# Mutational analysis of an antibody Fv modelled against a bacterial S4 domain protein

The surface covered by the antibody lay on a bacterial RNA-binding S4 domain-containing protein. It comprised a short helix bearing lysine and valine side chains, the aspartate-containing loop that follows it, and part of the N-terminal strand.

Target sequence: MQFKLDGEEFITLQSLLKVAGLSDTGGGAKVAITGGEVKVDGEVELRRGKKIRAGQKVSFAGEEIEVLA

Starting Fv: VH: QVQLQQSGADLVRPGASVKLSCTASGFTGTAFYIHWVKQRPEQGLEWIGRIALYNGDTKYAPKFQDKATLTADTSSNTAYLQLSSLTSEDTAVYYCGRFSFEGSWGQGTTLTVSS VL: DIVMTQSQKLMSTSVGDRVSITCKASQIIEKFLAWYQQKPGQSPKPLIYLASYRDTGVPDRFTGSGSGTDFTLTINNVQSDDLADYFCLQFHNVPYTFGAGTKLELK

A model of the two together, with the target as the first chain:
Amino acid sequence: MQFKLDGEEFITLQSLLKVAGLSDTGGGAKVAITGGEVKVDGEVELRRGKKIRAGQKVSFAGEEIEVLA
Amino acid sequence: QVQLQQSGADLVRPGASVKLSCTASGFTGTAFYIHWVKQRPEQGLEWIGRIALYNGDTKYAPKFQDKATLTADTSSNTAYLQLSSLTSEDTAVYYCGRFSFEGSWGQGTTLTVSS
Amino acid sequence: DIVMTQSQKLMSTSVGDRVSITCKASQIIEKFLAWYQQKPGQSPKPLIYLASYRDTGVPDRFTGSGSGTDFTLTINNVQSDDLADYFCLQFHNVPYTFGAGTKLELK
């Protein structure tokens, strides 16, 4: 899937998972990220507040999100 | 893109139960939530709850905890909404949906509860 | 529960106009707000996520803004195809809650 920043500089990793429908407000994103299940550009990311910028890729649960300008 | 196909319209009597279905196609991941929404013309849209297709985990709005039961069949990618002890207040259009960018809503199922 | 208020139930406009539809949350929801369009007899169509991000295929004349409690959907150069109901959704906390909607019609 492709997510466009549409003029914003970044989206936080937690917000990206929520808006992609891969998490809800019940803490699923928190558990996935802090549990090491989420990768940013192929590397495990443990920070929910990680700023994701254009050109980066996020993977979780067999889904890949490409972030675009 | 994920497509959601809902079961057809239903006409039921007060006191009965009904089970509505929502079948997902075109998805590739395992972390997948199906949300359910009730729509009445004068009452607007109400979130009922959601279910995770991969493990059956559920959350409900407090208003619907004793009315609705969400289940899933992962082999058929189908989510179910069961409504119990039906009354005229349950007459509505019920939607299933993915609440995400590039998400989709099912076409809706009209439920009519009438004597 | 977080109450989402759309103070205008009905707005009359003309093709080519600019309209702004507002949504106010009873609590701070940061930017966890979405906008939907619904036409009679149809399912809701996603327009805006996270207050300002247009969904795929949504024309750039639709813009979303706001954060915290006050949010706006702006439609520039209104087209006849834009005549619909518009409602907001907060997805900050469960239960998720919707605004009552704003109907956009021609003068």

All structures and binding effects described here were predicted by computation, and none was measured. Residues are numbered sequentially along each chain; antibody residues are marked VH or VL, and unmarked residues belong to the target.

In the starting model, VL Phe32, VL Tyr49 and VL Phe91 lay against the helix around Lys18 and Val19, while VH Arg50 and VH Lys59 formed salt bridges with Asp24. Each variant was built from, and compared with, the best design so far, termed the incumbent.

## 1. VH Phe101 to Tyr and VH Glu102 to Asp

Mutating VH Phe101 to Tyr and VH Glu102 to Asp left computed binding essentially unchanged, and the starting design stayed. In CDR-H3, the tyrosine kept the backbone hydrogen bond to Val19 and contact with Met1 and Phe3, although it packed less widely. The shorter aspartate gave up only a marginal contact with Gln2.

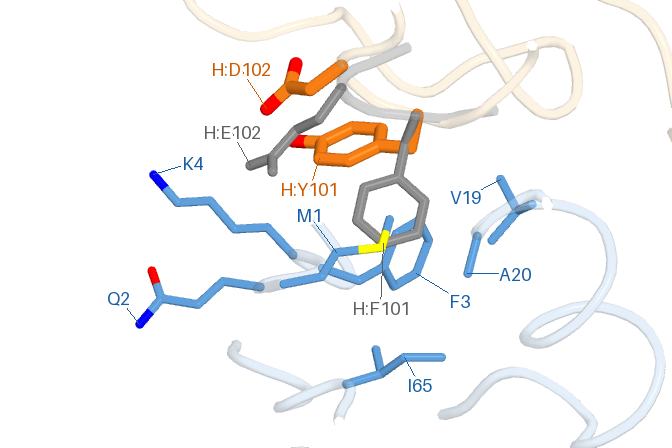
VH Phe101 to Tyr and VH Glu102 to Asp near Met1, Phe3 and Val19, with old side chains gray, new ones orange and target residues blue. These views use one predicted model apiece and draw its polar contacts as dashes; the text goes by what most predictions agree on, which may be fewer bonds.

## 2. VH Ser100 to Ile and VL Phe91 to Trp

The variant combining VH Ser100 to Ile with VL Phe91 to Trp was expected to be a weaker binder and was discarded. The original residues rested against Ala20 and Lys18, respectively. Larger side chains may have crowded the helix, but the complex could not be modelled reliably enough to tell.

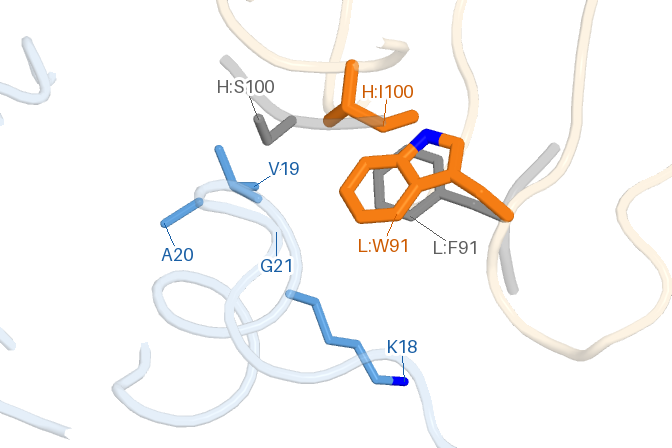
VL Phe91 to Trp and VH Ser100 to Ile beside the target segment from Lys18 to Gly21.

## 3. VH Ala31 to Gly and VL Phe91 to Glu

With VH Ala31 to Gly and VL Phe91 to Glu, computed binding went up sharply, and this variant became the incumbent. The CDR-L3 glutamate still lay along Lys18 but added a salt bridge to it and a backbone hydrogen bond with Gly26. The backbone of VH Phe99 also engaged Lys18. Charge pairing seemed the likeliest explanation, since VH residue 31 only grazed the target before and after, but the mutations were not tested separately.

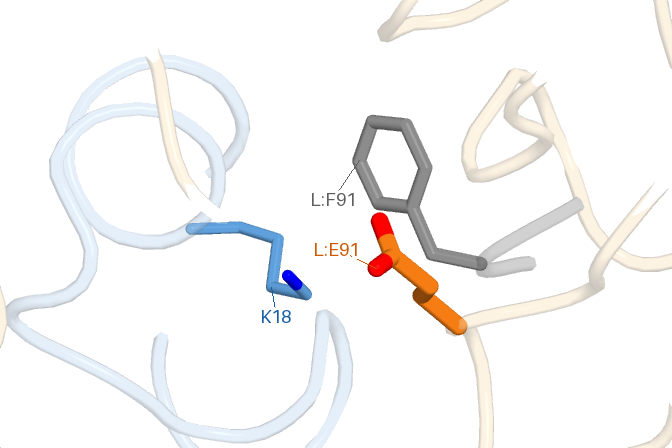
VL Phe91 to Glu beside target Lys18.

## 4. VH Tyr33 to His and VL Tyr49 to Ile

Changing VH Tyr33 to His and VL Tyr49 to Ile was predicted to destabilize the complex, so neither was kept. The smaller histidine in CDR-H1 retained contact with Asp24 but lost Ser23, while the framework isoleucine still met Val19. Reduced coverage of the target loop may have contributed.

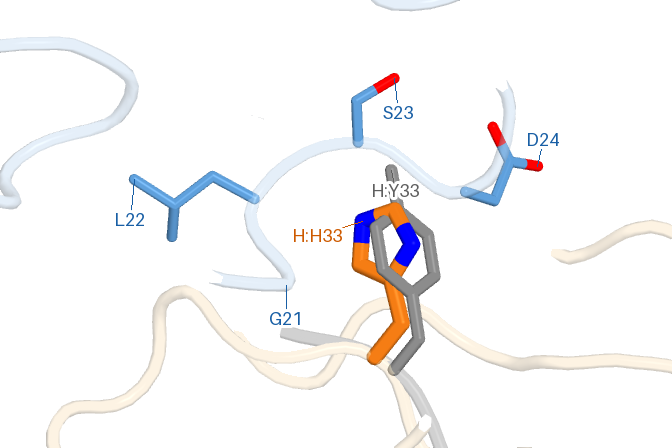
VH Tyr33 to His near target Ser23 and Asp24.

## 5. VH Ser100 to Thr, VL Tyr53 to Asn and VL Glu91 to Phe

Together, VH Ser100 to Thr, VL Tyr53 to Asn and VL Glu91 to Phe lowered computed binding, and the incumbent stood. The antibody shifted on the target, although the threonine stayed against Ala20. The asparagine traded the tyrosine's packing against Phe3, Glu8 and Ile11 for a hydrogen bond to the Lys4 backbone. The phenylalanine settled on Val19, forfeiting the Lys18 salt bridge. Either loss could have mattered.

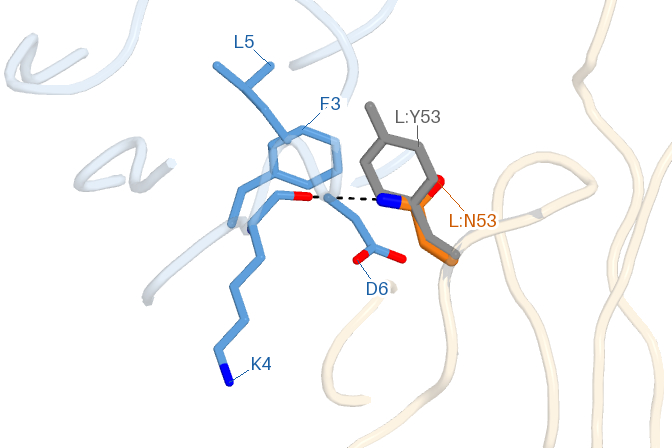
VL Tyr53 to Asn near target Phe3 and Lys4, with the old binder superimposed on the new pose.

## 6. VH Phe99 to Tyr and VL Phe32 to Ile

A variant carrying VH Phe99 to Tyr and VL Phe32 to Ile was expected to be a much weaker binder and was dropped. The CDR-L1 ring had covered Gln14, Ser15, Lys18 and Gly26, whereas isoleucine scarcely reached Lys18. VH residue 99 also lost its backbone hydrogen bond to Lys18, so both chains appeared to loosen around that lysine.

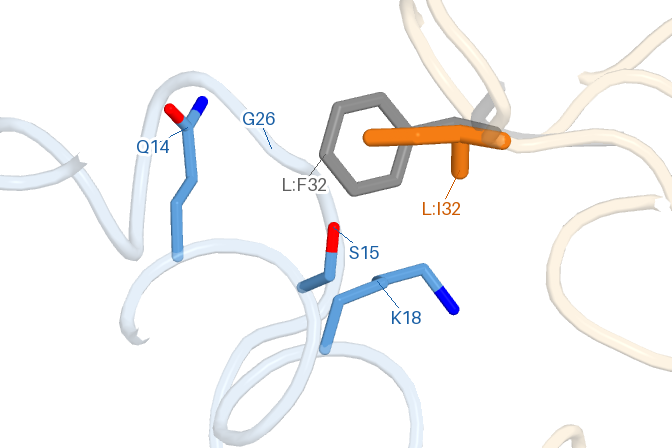
VL Phe32 to Ile with target Gln14, Ser15, Lys18 and Gly26.

## 7. VH Tyr33 to Phe and VL Glu91 to Phe

After mutation of VH Tyr33 to Phe and VL Glu91 to Phe, computed binding went down, leaving the incumbent in place. VH Phe33 covered Ser23 and Asp24 as the tyrosine had. VL Phe91 touched Lys18 and hydrogen-bonded to it through the backbone, but the salt bridge and the Gly26 bond disappeared, making this the more probable source of the decline.

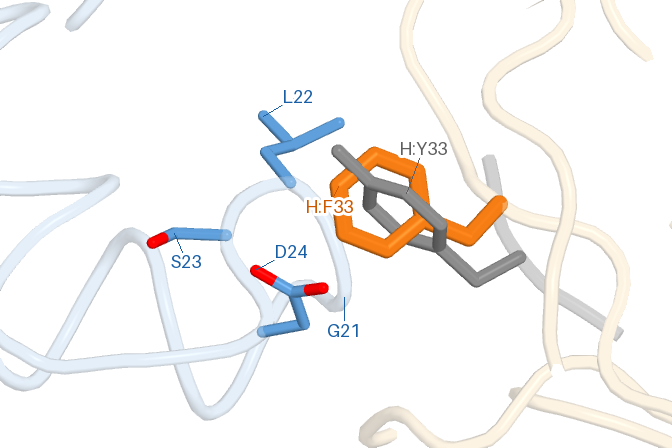
VH Tyr33 to Phe along the target loop from Gly21 to Asp24.

## 8. VH Ser100 to Ala and VL Tyr49 to Asp

The pairing of VH Ser100 to Ala with VL Tyr49 to Asp was predicted to stabilize the complex, and both were carried forward. Where serine had rested on Ala20, alanine lightly brushed the stretch from Lys18 to Gly21. The aspartate preserved contact with Val19, and the VH Gly31 backbone gained a hydrogen bond to Glu63. Extra negative charge near Lys18 may have helped, although these contacts did not establish a cause.

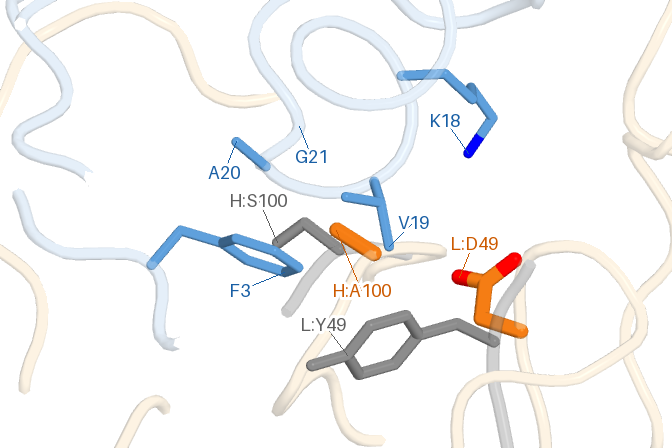
VH Ser100 to Ala and VL Tyr49 to Asp around target Lys18, Val19 and Ala20.

## 9. VH Gly29 to Ser, VL Glu91 to Phe and VL His92 to Tyr

Introducing VH Gly29 to Ser, VL Glu91 to Phe and VL His92 to Tyr sent computed binding steeply down, and none was retained. In the incumbent, VH Gly29 only skimmed Glu63, whereas the CDR-L3 pair held Lys18 and the backbone of Gly26 and Gly27. Disruption of that patch was plausible, but the variant's placement was too uncertain to assign contacts.

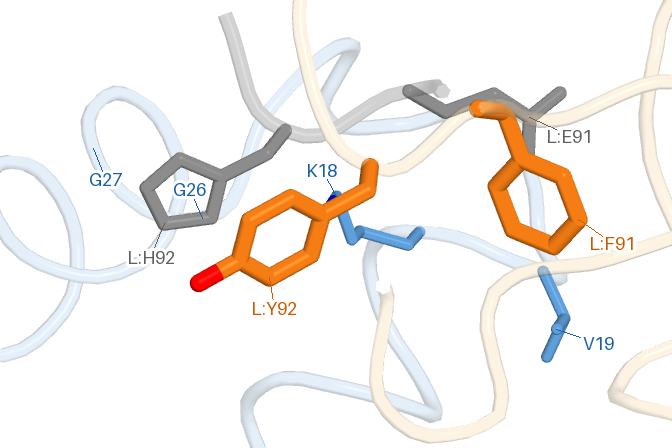
VL Glu91 to Phe and VL His92 to Tyr with target Lys18, Gly26 and Gly27.

## 10. VH Tyr33 to Gln and VH Leu53 to Met

The mutations VH Tyr33 to Gln and VH Leu53 to Met were predicted to destabilize the complex severely and were rejected. Glutamine reached Asp24 but no longer Ser23, and VH residue 53, in CDR-H2, made no persistent target contact in either form. So small a change in contacts did not explain the size of the effect.

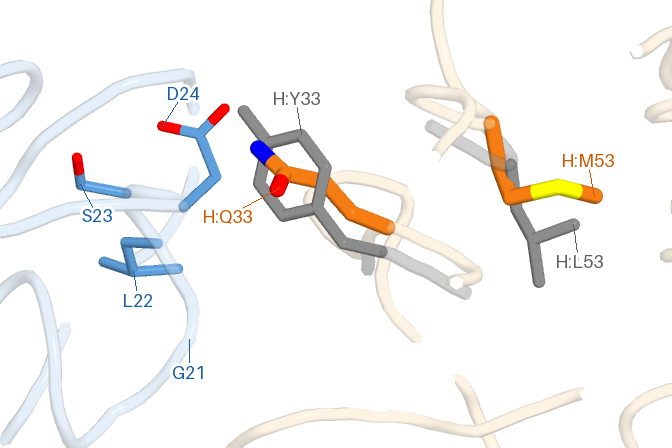
VH Tyr33 to Gln and VH Leu53 to Met, shown with target Gly21 through Asp24.

## 11. VH Tyr33 to Gln, VH Phe101 to Leu and VL Tyr96 to Thr

Combining VH Tyr33 to Gln, VH Phe101 to Leu and VL Tyr96 to Thr gave a variant expected to be a stronger binder, which became the incumbent. Here the glutamine lay against Ser23 and Asp24 and hydrogen-bonded to the backbone of Gly21 and Leu22. Leucine lost Phe3 but preserved the packing and backbone bond at Val19. Threonine relinquished the tyrosine's contacts with Asp24 and Thr25, while VH His35 and VH Arg50 gained packing against Asp24.

The contrast with variant 10 suggested that the glutamine's value depended on its surroundings, perhaps because removing bulky rings let the target loop settle differently.

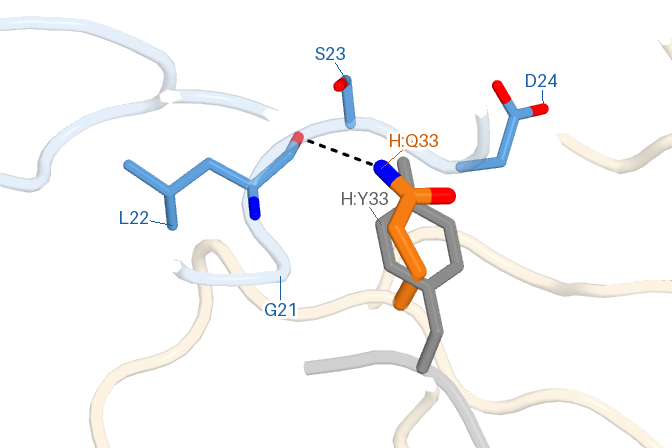
VH Tyr33 to Gln with target Gly21, Leu22, Ser23 and Asp24.

## 12. VH His35 to Trp, VL Glu30 to Leu and VL Phe32 to Leu

With VH His35 to Trp, VL Glu30 to Leu and VL Phe32 to Leu, computed binding fell far below that of the incumbent, which was retained. Tryptophan lost the histidine's contact with Asp24, and uncharged VL Leu30 could not sustain the salt bridge to Arg48. VL Leu32 merely grazed Gly26, where the ring had also covered Gln14 and Lys18. The cost could not be apportioned among these losses.

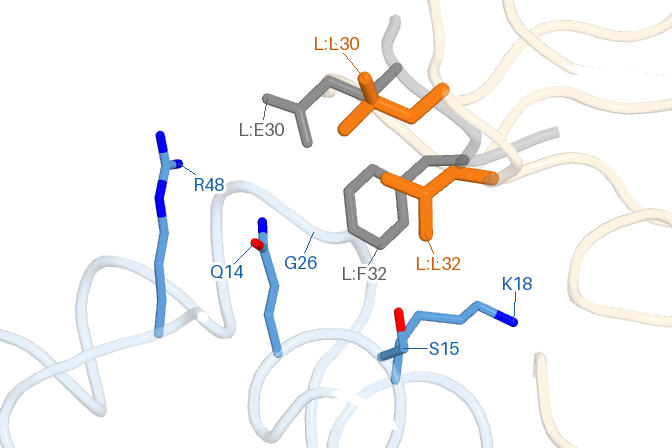
VL Phe32 to Leu and VL Glu30 to Leu with target Gln14, Lys18, Gly26 and Arg48.

## 13. VH Gln33 to Ser and VL Leu50 to Ile

The variant with VH Gln33 to Ser and VL Leu50 to Ile was expected to be a far weaker binder and was set aside. In CDR-L2, isoleucine contacted Ser15 and Val19 as leucine had. Serine, however, lost the hydrogen bonds to Gly21 and Leu22 and hardly reached Asp24, suggesting that it was too short to support the loop.

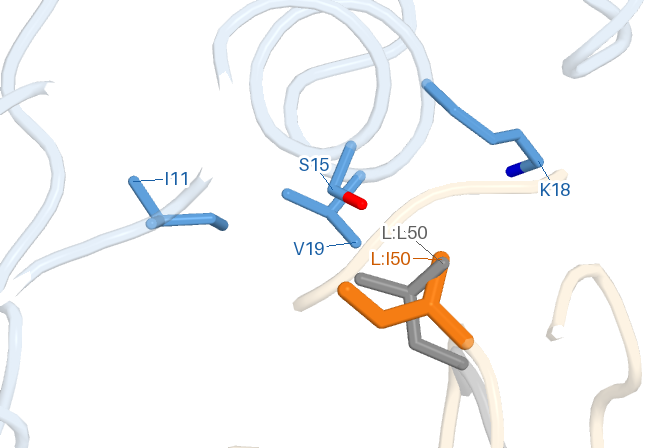
VL Leu50 to Ile among target Ile11, Ser15, Lys18 and Val19.

## 14. VH Ala100 to Ser, VH Leu101 to Phe and VL Glu91 to Phe

Reverting VH Ala100 to Ser, VH Leu101 to Phe and VL Glu91 to Phe was predicted to destabilize the complex greatly, so the incumbent remained. CDR-H3 recovered packing against Ala20 and Phe3. Lys18, however, lost its salt bridges both to VL residue 91 and to VL Asp49, which also paired with it in the incumbent. Leaving the lysine covered without these countercharges probably outweighed the restored packing.

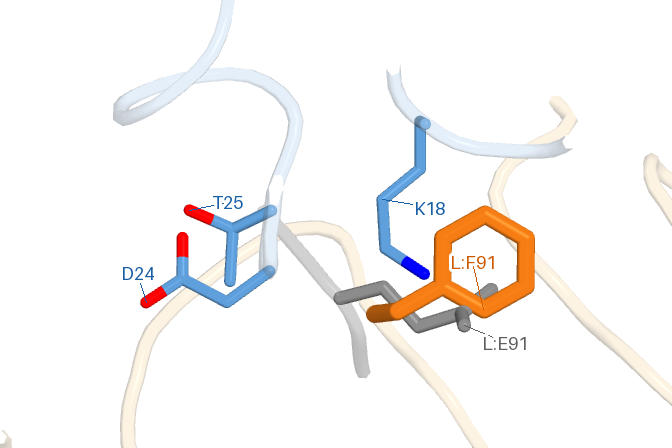
VL Glu91 to Phe with target Lys18, Asp24 and Thr25.

## 15. VH Phe32 to Tyr and VL Asn93 to Asp

When VH Phe32 to Tyr was combined with VL Asn93 to Asp, computed binding held roughly level, and neither was adopted. Tyrosine kept contact with Met1 but not Leu22. Aspartate, like asparagine, only brushed Thr25 and Gly27, consistent with a peripheral position tolerant of added charge.

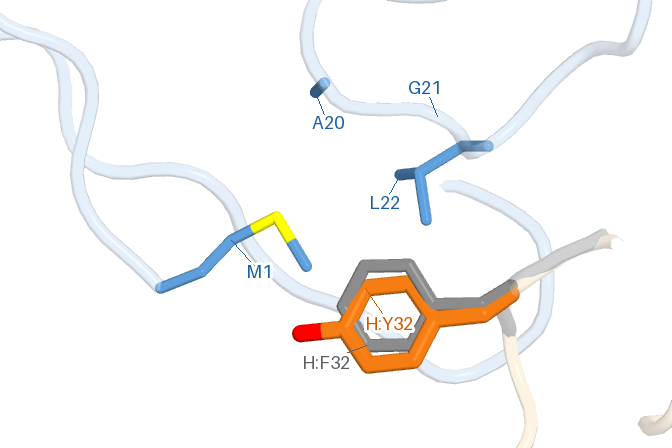
VH Phe32 to Tyr near target Met1 and Leu22.

## 16. VH Leu101 to Val and VL Phe32 to Thr

Mutating VH Leu101 to Val and VL Phe32 to Thr brought computed binding down sharply, and the incumbent was kept. Valine preserved the backbone bond with Val19 but no longer nestled against it. Threonine made no lasting contact where the ring had covered Gln14, Lys18 and Gly26. The links from VL Glu30 to Arg48 and from VL His92 to Gly27 also vanished, suggesting that the ring had helped position its neighbours.

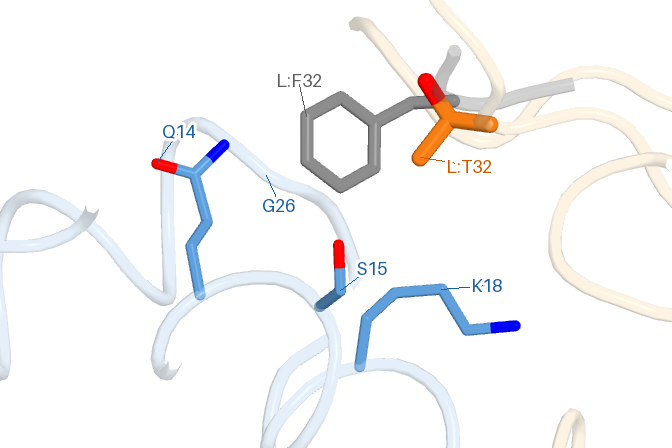
VL Phe32 to Thr facing target Gln14, Ser15, Lys18 and Gly26.

## The resulting design and the target's preferences

Variant 11 was the best overall and was expected to be a much stronger binder than the starting Fv, with a confidently modelled interface. It carried Ala31 to Gly, Tyr33 to Gln, Ser100 to Ala and Phe101 to Leu in VH, and Tyr49 to Asp, Phe91 to Glu and Tyr96 to Thr in VL.

Final Fv: VH: QVQLQQSGADLVRPGASVKLSCTASGFTGTGFQIHWVKQRPEQGLEWIGRIALYNGDTKYAPKFQDKATLTADTSSNTAYLQLSSLTSEDTAVYYCGRFALEGSWGQGTTLTVSS VL: DIVMTQSQKLMSTSVGDRVSITCKASQIIEKFLAWYQQKPGQSPKPLIDLASYRDTGVPDRFTGSGSGTDFTLTINNVQSDDLADYFCLQEHNVPTTFGAGTKLELK

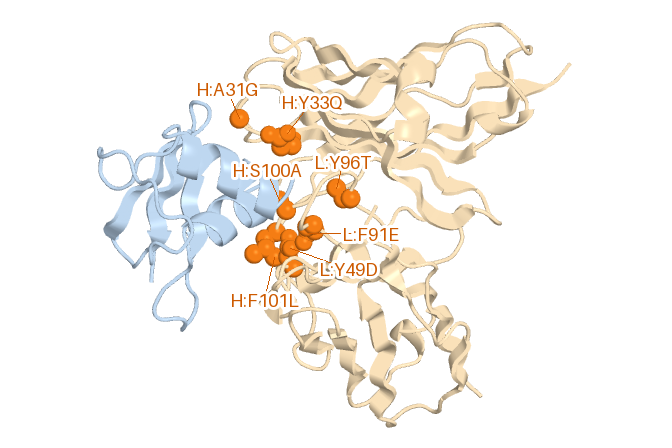
The whole final complex, with the target pale blue, the binder pale orange and side chains that differ from the start as orange spheres.

Because mutations always came in groups, preferences at single positions remained inferences. The predictions most consistently favored surrounding Lys18 with acidic side chains, at VL positions 91 and 49, and an aromatic ring at VL position 32. Along the loop from Gly21 to Asp24, they favored hydrogen bonding by VH Gln33, although only when accompanied by VH Leu101 and VL Thr96. The favored interface also kept a small residue at VH position 100, placed VH Leu101 and VL Leu50 against hydrophobic Val19, and paired VH Arg50 with Asp24 and VL Glu30 with Arg48.

The predictions argued against returning VL Glu91 to Phe or exchanging VL Phe32 for a smaller, non-aromatic residue, since every such variant lost computed binding. On thinner evidence, they also disfavored shortening VH residue 33 to serine and placing tryptophan at VH position 35 or VL position 91.